The target is a UPF0033 domain-containing protein from Chloroflexota.

Target sequence: MSPSPEPPIGETFASSLEICYEVLLYLSSRLARLKDGEALEYLSGDPSAEAKISAWCDARGYHLRACEPLPDGRWRFVIQKG

Starting antibody Fv, numbered sequentially along each chain: VH: QVQLVQSGAEVKKPGSSVKVSCKASGYTLSKYATHWVRQAPGQGLEWIGYIIPIVDDIEYNQKFKDKATITADESTNTAYMELSSLRSEDTAVYYCARLGLYDGYWGQGTLVTVSS VL: DIQMTQSPSTLSASVGDRVTITCSASSSVSYVHWYQQKPGKAPKLLIYTTSNLQSGVPARFSGSGSGTEFTLTISSLQPDDFATYYCHQLGYIPLTFGQGTKVEVK

Predicted starting complex, target first:
């Protein structure tokens, strides 16, 4: 449970693919389609996901509302355009 | 202490190219976006593009996609922007910057002057 | 592309004046940053995410707005505040800046 209420999740995307420009393009296209106030939940199998998604969200001005490891070895992100 | 230091001013002839460097200190450049922004004399700020080395993500403003090439060298903690086929209207101060949700760090700017 | 339009383009003011600069986006943006730039210098971040003062920025600066309309206010203009101000959206490619507002001595 995050320490503050998460925004409503408008879509969940799970992928084992290494985060690269194709994955980022997909994430940005899904974020653009969400309703105001909704967030994208991204479950990543990339071992370097924390650093990559943090850098990308910062560069794109997305709020990273959650960034946490999961028991299965994946990373969970809650990304909000605002 | 985050700092971005750019290469010095350049005077170039039309049709030539120039490569501006931007050396980061106080942080690992590859973990952040490095943006390039131009400011023509007496004019406002125009975003050129960015590179995020850790995810190999490079984005360009459509206006500059055939003019600018942005790269980074992780081993020297340095970003680069090359401008090709220079014309007089490319005369401007070019900034590198780390622009983020919570911060904005800028290099000192590099004046590129294109004249015959 | 999201066009950012500032008003006014130039503003003449005296020390002590309340200064208000507006920024209009051609379509909704989540937030803006505000920069100050003095001649021959790089831009300096004043306000991030619409209303948050950057460290070391005087409390006389404030920002507000949402959607397509954003405002930078200087509650009591000081000599150091004569400069050009830019709003900036960071969330949609290409990133865009307002055309700038020059605040000059009346």
């Amino acid at each position: 449970m995050s320490p503050s209420p998460e925004p409503p999740i408008g879509e969940t995307f799970a992928s084992s693919l290494e985060i690269c420009y194709e994955v980022l393009l997909y994430l940005s296209s899904r974020l653009a389609r969400l309703k105001d106030g909704e967030a994208l939940e991204y479950l990543s199998g990339d071992p370097s996901a924390e650093a990559k998604i943090s850098a990308w969200c910062d560069a794109r001005g997305y709020h990273l509302r959650a960034c946490e490891p999961l028991p299965d070895g994946r990373w969970r992100f809650v990304i909000q355009k605002g | 202490q985050v700092q971005l230091v750019q290469s010095g001013a350049e005077v170039k002839k039309p049709g030539s190219s120039v490569k501006v460097s931007c050396k980061a200190s106080g942080y690992t450049l590859s973990k952040y976006a490095t943006h390039w922004v131009r400011q023509a004399p007496g004019q406002g700020l125009e975003w050129i593009g960015y590179i995020i080395p850790i995810v190999d993500d490079i984005e360009y403003n459509q206006k500059f996609k055939d003019k600018a090439t942005i790269t980074a060298d992780e081993s020297t903690n340095t970003a680069y922007m090359e401008l090709s086929s220079l014309r007089s209207e490319d005369t401007a101060v070019y900034y590198c910057a780390r622009l983020g949700l919570y911060d904005g760090y800028w290099g000192q700017g590099t004046l590129v002057t294109v004249s015959s | 592309d999201i066009q950012m339009t500032q008003s006014p383009s130039t503003l003449s003011a005296s020390v002590g004046d309340r200064v208000t600069i507006t920024c209009s986006a051609s379509s909704s943006v989540s937030y803006v940053h505000w920069y100050q730039q003095k001649p021959g210098k790089a831009p300096k971040l004043l306000i991030y995410t619409t209303s948050n003062l950057q460290s070391g920025v005087p409390a006389r600066f404030s920002g507000s707005g949402s959607g397509t309309e954003f405002t930078l206010t200087i509650s009591s203009l000081q000599p150091d505040d004569f400069a050009t101000y830019y709003c900036h959206q960071l969330g949609y490619i290409p990133l865009t800046f307002g055309q700038g507002t020059k605040v000059e001595v009346k």

All structures and binding outcomes here are computed predictions, and none comes from an experiment.

## Mutant 1: heavy-chain Y32N and H35I

In CDR-H1, heavy-chain Y32 grazes target D58 and H35 grazes target A59. Together, Y32N and H35I are predicted to diminish binding relative to the starting design, which stays in place. The mutant cannot be placed reliably on the target. Such faint contacts hardly explain this, though either residue may help support the binding loops.

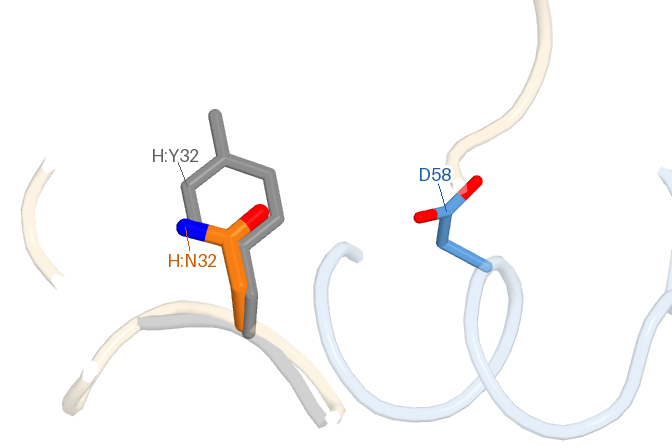
Heavy-chain Y32N near target D58, laid onto the earlier pose, with the old side chain gray, the new one orange and target residues blue. Throughout, dashed lines are the polar contacts of just the one model drawn; the description keeps to bonds found in a majority of the models.

## Mutant 2: heavy-chain I54L and L101A

Heavy-chain I54, in CDR-H2, rests against target A51 and K52. Heavy-chain L101, in CDR-H3, hydrogen-bonds to target D58 through its backbone and lies against G61 and H63.

Predicted binding is essentially unchanged by I54L and L101A, and neither is kept. L54 makes the same contacts as isoleucine. A101 loses the packing but retains a backbone hydrogen bond to target D58, while heavy-chain I52 picks up target A55. The leucine side chain at 101 seems to contribute little here.

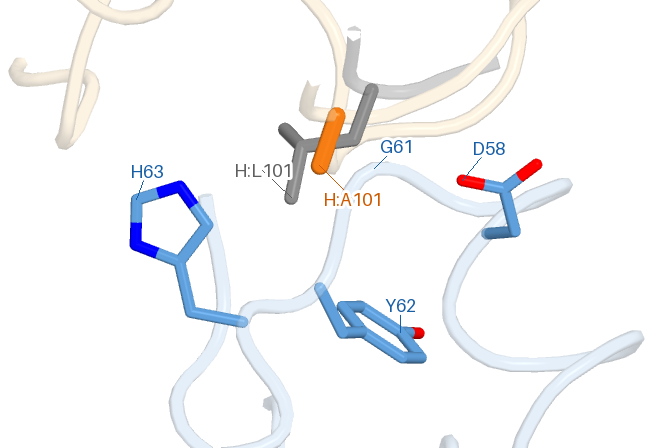
Heavy-chain L101A with target D58, G61, Y62 and H63.

## Mutant 3: light-chain Y31H and L90Q

Light-chain Y31 (CDR-L1) and L90 (CDR-L3) both touch target G61, just past the end of a helix, and Y31 also hydrogen-bonds to its backbone.

The combination of Y31H and L90Q is predicted to boost binding, making this the best design so far. Both new residues still touch target G61. H31 lacks the tyrosine's hydrogen bond, but Q90 adds one to the backbone of target D58. Helix ends expose carbonyls that an amide can satisfy and a leucine cannot, which may explain the gain, although the mutations are not separated here.

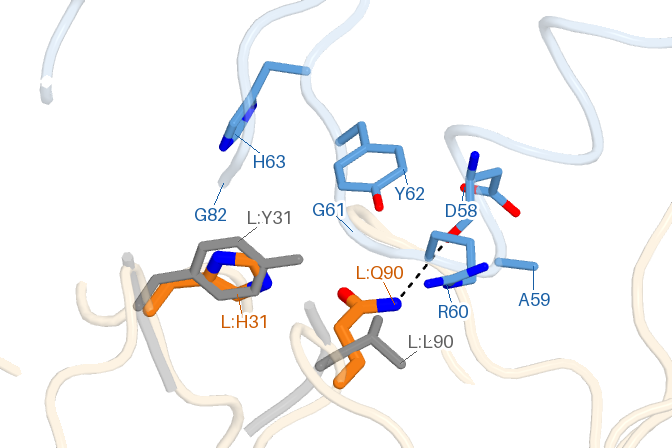
Light-chain L90Q and Y31H with target D58 through H63 and G82.

## Mutant 4: light-chain V32I

Light-chain V32, in CDR-L1, has no lasting contact with the target. Lengthening it to isoleucine is predicted to diminish binding sharply, so valine stays. No dependable binding arrangement emerges, and contacts do not explain why. The side chain may face inward, where even an extra methyl group could displace the loop.

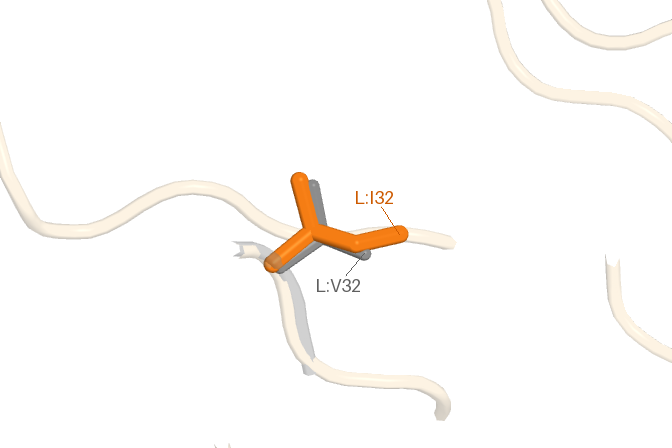
Light-chain V32I laid onto the earlier pose, with no target residue close enough to draw.

## Mutant 5: heavy-chain I54E and D57M

Both positions are in CDR-H2. Heavy-chain I54 sits against target A51 and K52, while D57 only brushes target Y21 and W56.

With I54E and D57M, predicted binding is greatly diminished, and the pair is discarded. The complex has no trustworthy pose. Glutamate might seem a good partner for target K52, but putting a charge where a nonpolar side chain lay against the helix could cost more than it returns. A contribution from the methionine cannot be excluded.

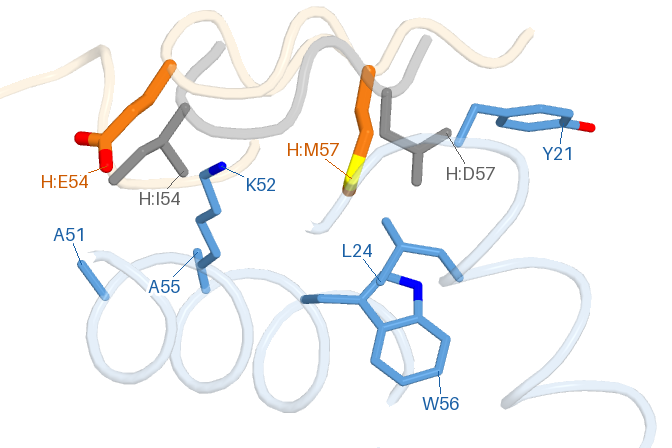
Heavy-chain D57M and I54E laid onto the earlier pose, with target Y21, L24, A51, K52, A55 and W56.

## Mutant 6: heavy-chain V55L and L101T

Heavy-chain V55, in CDR-H2, contacts target L24 and K52. Heavy-chain L101 lies against target G61 and H63, with its backbone hydrogen-bonded to D58.

V55L with L101T is predicted to boost binding, and both carry forward. L55 keeps the valine's contacts and also reaches target W56. T101 adds hydrogen bonds to the backbone of target C57 and Y62, and its neighbor Y102 now leans on and hydrogen-bonds to target H63. Either mutation could be responsible: leucine covers more of a hydrophobic patch, and threonine brings a hydroxyl to exposed backbone.

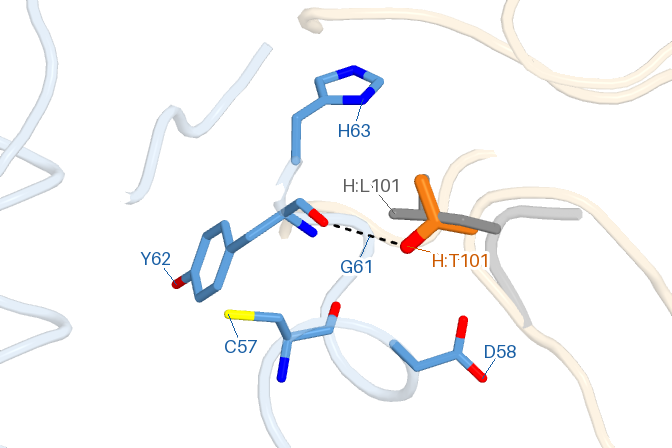
Heavy-chain L101T with target C57, D58, G61, Y62 and H63.

## Mutant 7: heavy-chain Y32H and light-chain G91L

Heavy-chain Y32 makes only glancing contact with target D58, as does light-chain G91, in CDR-L3, with target R60.

A boost in binding is predicted for Y32H with G91L, which becomes the best design so far. H32 remains peripheral, skimming target A55 and D58. L91 settles against target G61, Y62 and K81, and light-chain H31 gains a hydrogen bond to the backbone of target G61. The contacts suggest that leucine fills space glycine left empty, though the histidine may share the credit.

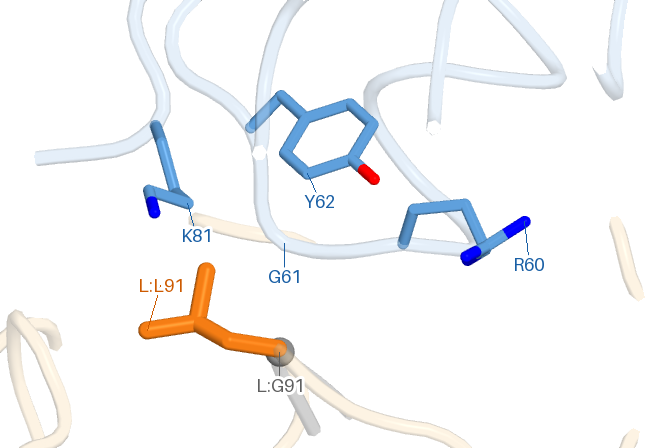
Light-chain G91L with target R60, G61, Y62 and K81.

## Mutant 8: light-chain T49A and L91I

Light-chain T49, in CDR-L2, touches target H63, and light-chain L91 lies against target G61, Y62 and K81.

T49A and L91I together are predicted to diminish binding severely and are dropped. A49 loses hold of the target, and I91 only skims R60, G61 and K81. Light-chain S30 gains a hydrogen bond to the backbone of target K81, but heavy-chain Y50 parts from target R60, and I52 from target A55 and W56. Isoleucine branches closer to the backbone than leucine and may fit poorly enough to shift the whole Fv. The lost threonine contact could also matter.

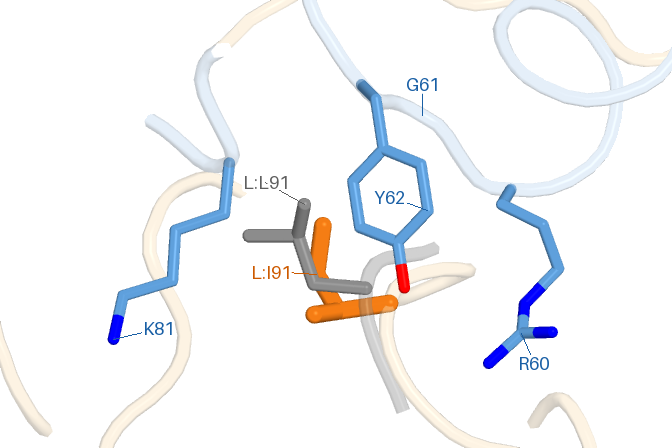
Light-chain L91I with target R60, G61, Y62 and K81.

## Mutant 9: light-chain Q90N

In the best design so far, light-chain Q90 hydrogen-bonds to the backbone of target D58 and A59 and rests on R60 and G61. Shortening it to asparagine is predicted to diminish binding greatly, so glutamine remains.

N90 is left with faint contacts and neither hydrogen bond. Heavy-chain I54 also loses target A51, and light-chain Y92 loses a hydrogen bond to target K81. The amide apparently needs glutamine's full length to reach the end of the helix.

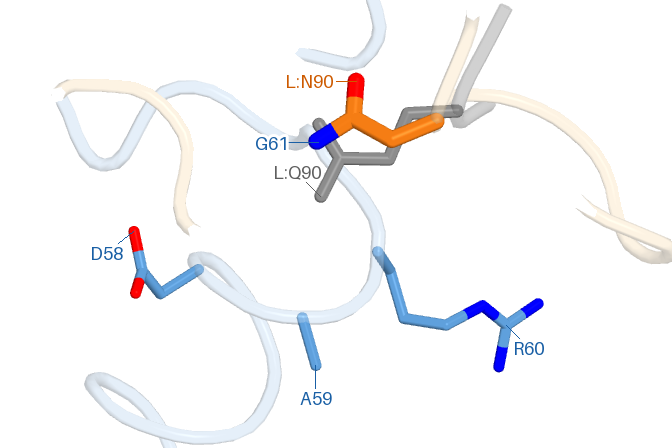
Light-chain Q90N with target D58, A59, R60 and G61.

## Mutant 10: heavy-chain D57L

Heavy-chain D57 sits at the fringe of target L24 and W56. Replacing it with leucine is predicted to boost binding, and D57L joins the best design so far.

L57 rests against target Y21. Elsewhere, the backbone of light-chain L91 gains a hydrogen bond to target R60, while heavy-chain I52 loses target A55. This aromatic and aliphatic surface probably suits a nonpolar side chain better than a carboxylate. In hindsight, that makes I54E the likelier problem in mutant 5, although methionine is not leucine.

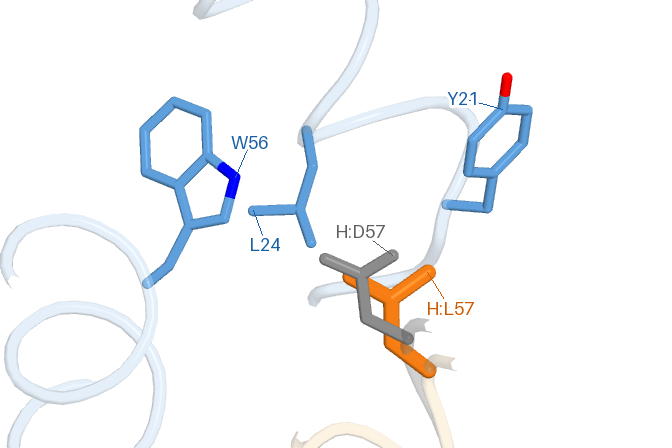
Heavy-chain D57L with target Y21, L24 and W56.

## Mutant 11: heavy-chain E59D and light-chain I93Y

Heavy-chain E59, in CDR-H2, lightly touches target Y21 and R60. Light-chain I93, in CDR-L3, lies against the same arginine.

E59D with I93Y is predicted to diminish binding, and neither is retained. D59 has no persistent target contact, Y93 still meets R60, and heavy-chain T101 gains a backbone-to-backbone hydrogen bond with target D58. These small changes do not clearly explain the result, though the shorter acid may sit too far from the arginine's charge.

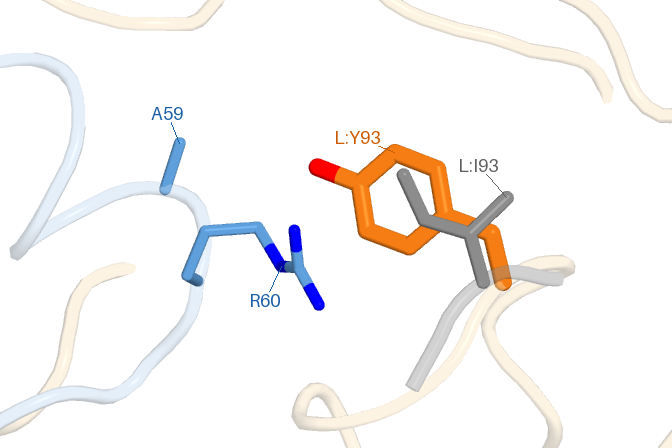
Light-chain I93Y with target A59 and R60.

## Mutant 12: light-chain S30Q

Light-chain S30, in CDR-L1, hydrogen-bonds to target D36 and K81 and sits against K81. Glutamine here is predicted to diminish binding, so serine is kept.

Q30 holds the bond to target D36 and touches K81 and G82, but loses the bond to K81. Light-chain H31 and L91 shift toward target G82 and K81, giving up their hydrogen bond and packing, respectively, at G61. Heavy-chain T101 gains contact with target H63. The longer side chain seems to draw the light chain away from G61.

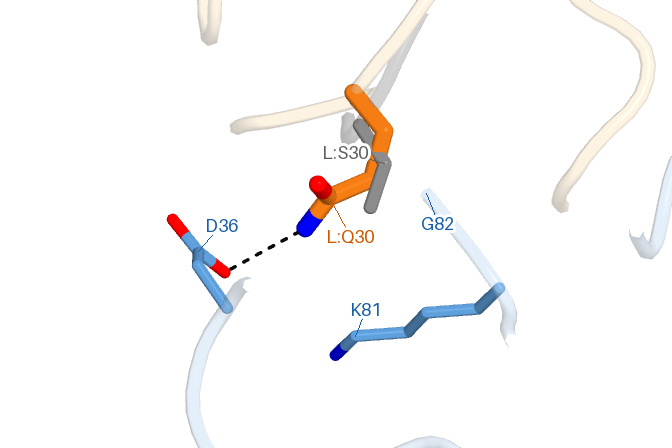
Light-chain S30Q with target D36, K81 and G82.

## Mutant 13: heavy-chain T101L and light-chain L91G

Heavy-chain T101 hydrogen-bonds to target C57, D58 and Y62, and light-chain L91 to target R60. Both also lie against target G61 and Y62. T101L and L91G restore the starting residues.

The double reversion is predicted to diminish binding drastically and is not adopted. The mutant has no reliable placement on the target. Losing the hydroxyl and the leucine's packing together probably loosens the hold on both sides of this loop. The starting design does dock with these residues, so their effect seems to depend on the other mutations present.

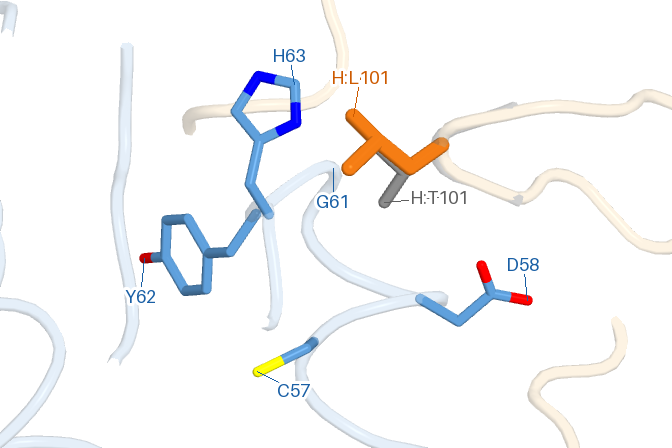
Heavy-chain T101L laid onto the earlier pose, with target C57, D58, G61, Y62 and H63.

## Mutant 14: heavy-chain L55A and light-chain I93T

Heavy-chain L55 covers target L24, K52 and W56, and light-chain I93 contacts target R60.

Predicted binding is diminished by L55A with I93T, and the best design so far is unchanged. The new alanine only grazes target I19, C20, L24 and K52, and the threonine only grazes R60. Heavy-chain I54 also loses target K52, although T101 gains a backbone-to-backbone bond with target D58. Both mutations remove nonpolar surface, which probably accounts for the loss.

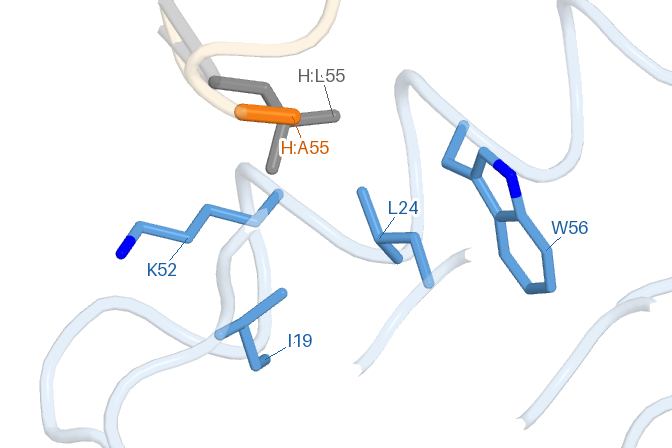
Heavy-chain L55A with target I19, L24, K52 and W56.

## Mutant 15: heavy-chain T101F and light-chain H31Q

Heavy-chain T101 hydrogen-bonds to target C57, D58 and Y62, while light-chain H31 bonds to the backbone of target G61.

T101F and H31Q are predicted to diminish binding by a wide margin and are set aside. The Fv docks differently, with F101 against target C20, Y21 and L24, and Q31 making no sustained contact. Phenylalanine lacks the hydroxyl and may be too bulky for the original site, though H31Q could also contribute.

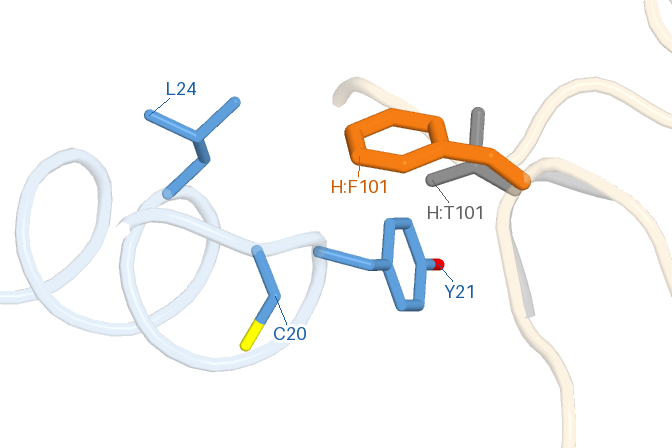
Heavy-chain T101F with target C20, Y21 and L24, with the old binder laid onto the new pose.

## Mutant 16: light-chain Q90S

Light-chain Q90 reaches the backbone of target D58 and A59 while lying along R60 and G61. The change to serine is predicted to diminish binding and is not carried forward.

S90 hydrogen-bonds to the backbone of target R60 instead. Light-chain L91 trades target G61 for K81, and H31 gains a bond to the backbone of K81. Like asparagine, serine appears too short to replace glutamine. Its substitute hydrogen bond may be why the predicted loss is smaller.

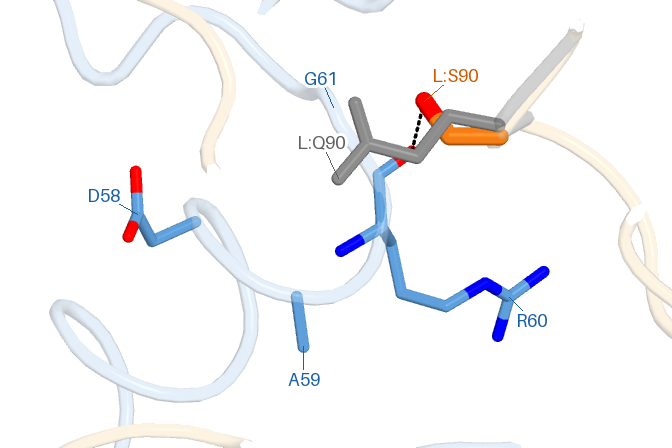
Light-chain Q90S with target D58, A59, R60 and G61.

## Mutant 17: heavy-chain Y102Q and light-chain T49Q

Heavy-chain Y102 and light-chain T49 both touch H63 on a target strand, and Y102 also hydrogen-bonds to it.

Changing both to glutamine is predicted to diminish binding, so the originals stay. Neither glutamine maintains a target contact. Heavy-chain T101 turns to target D58, losing its bonds to the backbone of C57 and Y62, and light-chain S30 no longer lies against target K81. Holding target H63 may help keep T101 in position.

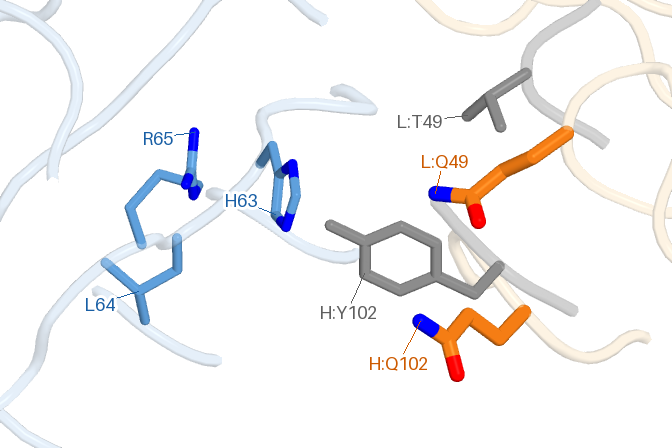
Heavy-chain Y102Q and light-chain T49Q with target H63, L64 and R65.

## The final design and what the target favors

The best design overall is mutant 10, which carries heavy-chain Y32H, V55L, D57L and L101T, and light-chain Y31H, L90Q and G91L. It is predicted to bind far better than the starting design, with a confidently modelled interface.

Final sequence: VH: QVQLVQSGAEVKKPGSSVKVSCKASGYTLSKHATHWVRQAPGQGLEWIGYIIPILDLIEYNQKFKDKATITADESTNTAYMELSSLRSEDTAVYYCARLGTYDGYWGQGTLVTVSS VL: DIQMTQSPSTLSASVGDRVTITCSASSSVSHVHWYQQKPGKAPKLLIYTTSNLQSGVPARFSGSGSGTEFTLTISSLQPDDFATYYCHQQLYIPLTFGQGTKVEVK

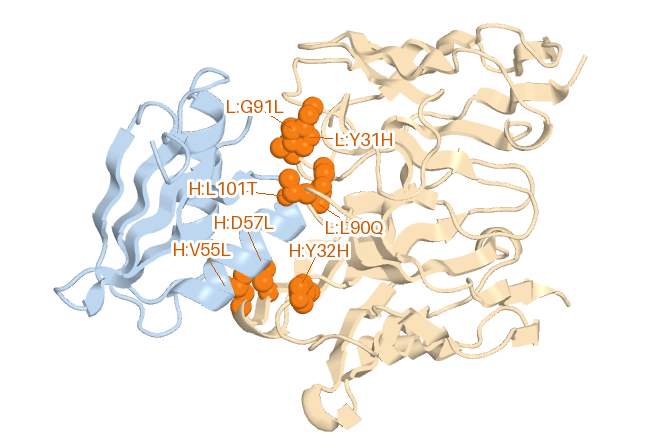
The final complex, with the target pale blue, the binder pale orange and side chains that differ from the start shown as orange spheres.

The predictions favor polar side chains of the right length at the helix end and loop spanning target C57 to Y62. The clearest case is glutamine at light-chain 90, where both shorter replacements fall behind. Threonine at heavy-chain 101 and histidine at light-chain 31 also bond to this backbone, and leucine at light-chain 91 packs alongside, though these three are only tested in paired mutations.

On the target's helical face, the predictions favor nonpolar CDR-H2 residues: heavy-chain L57 against target Y21, L55 against L24, K52 and W56, and isoleucine or leucine at 54. Around the edges, they favor keeping heavy-chain Y102 and light-chain T49 on target H63, light-chain I93 on target R60, and the small light-chain S30 by target D36 and K81.

They disfavor aspartate at heavy-chain 57 and, less certainly, glutamate at 54, alanine at 55 and an aromatic ring at 101. Conservative swaps also call for caution: light-chain Q90N, V32I and the pair containing L91I all bring large predicted losses.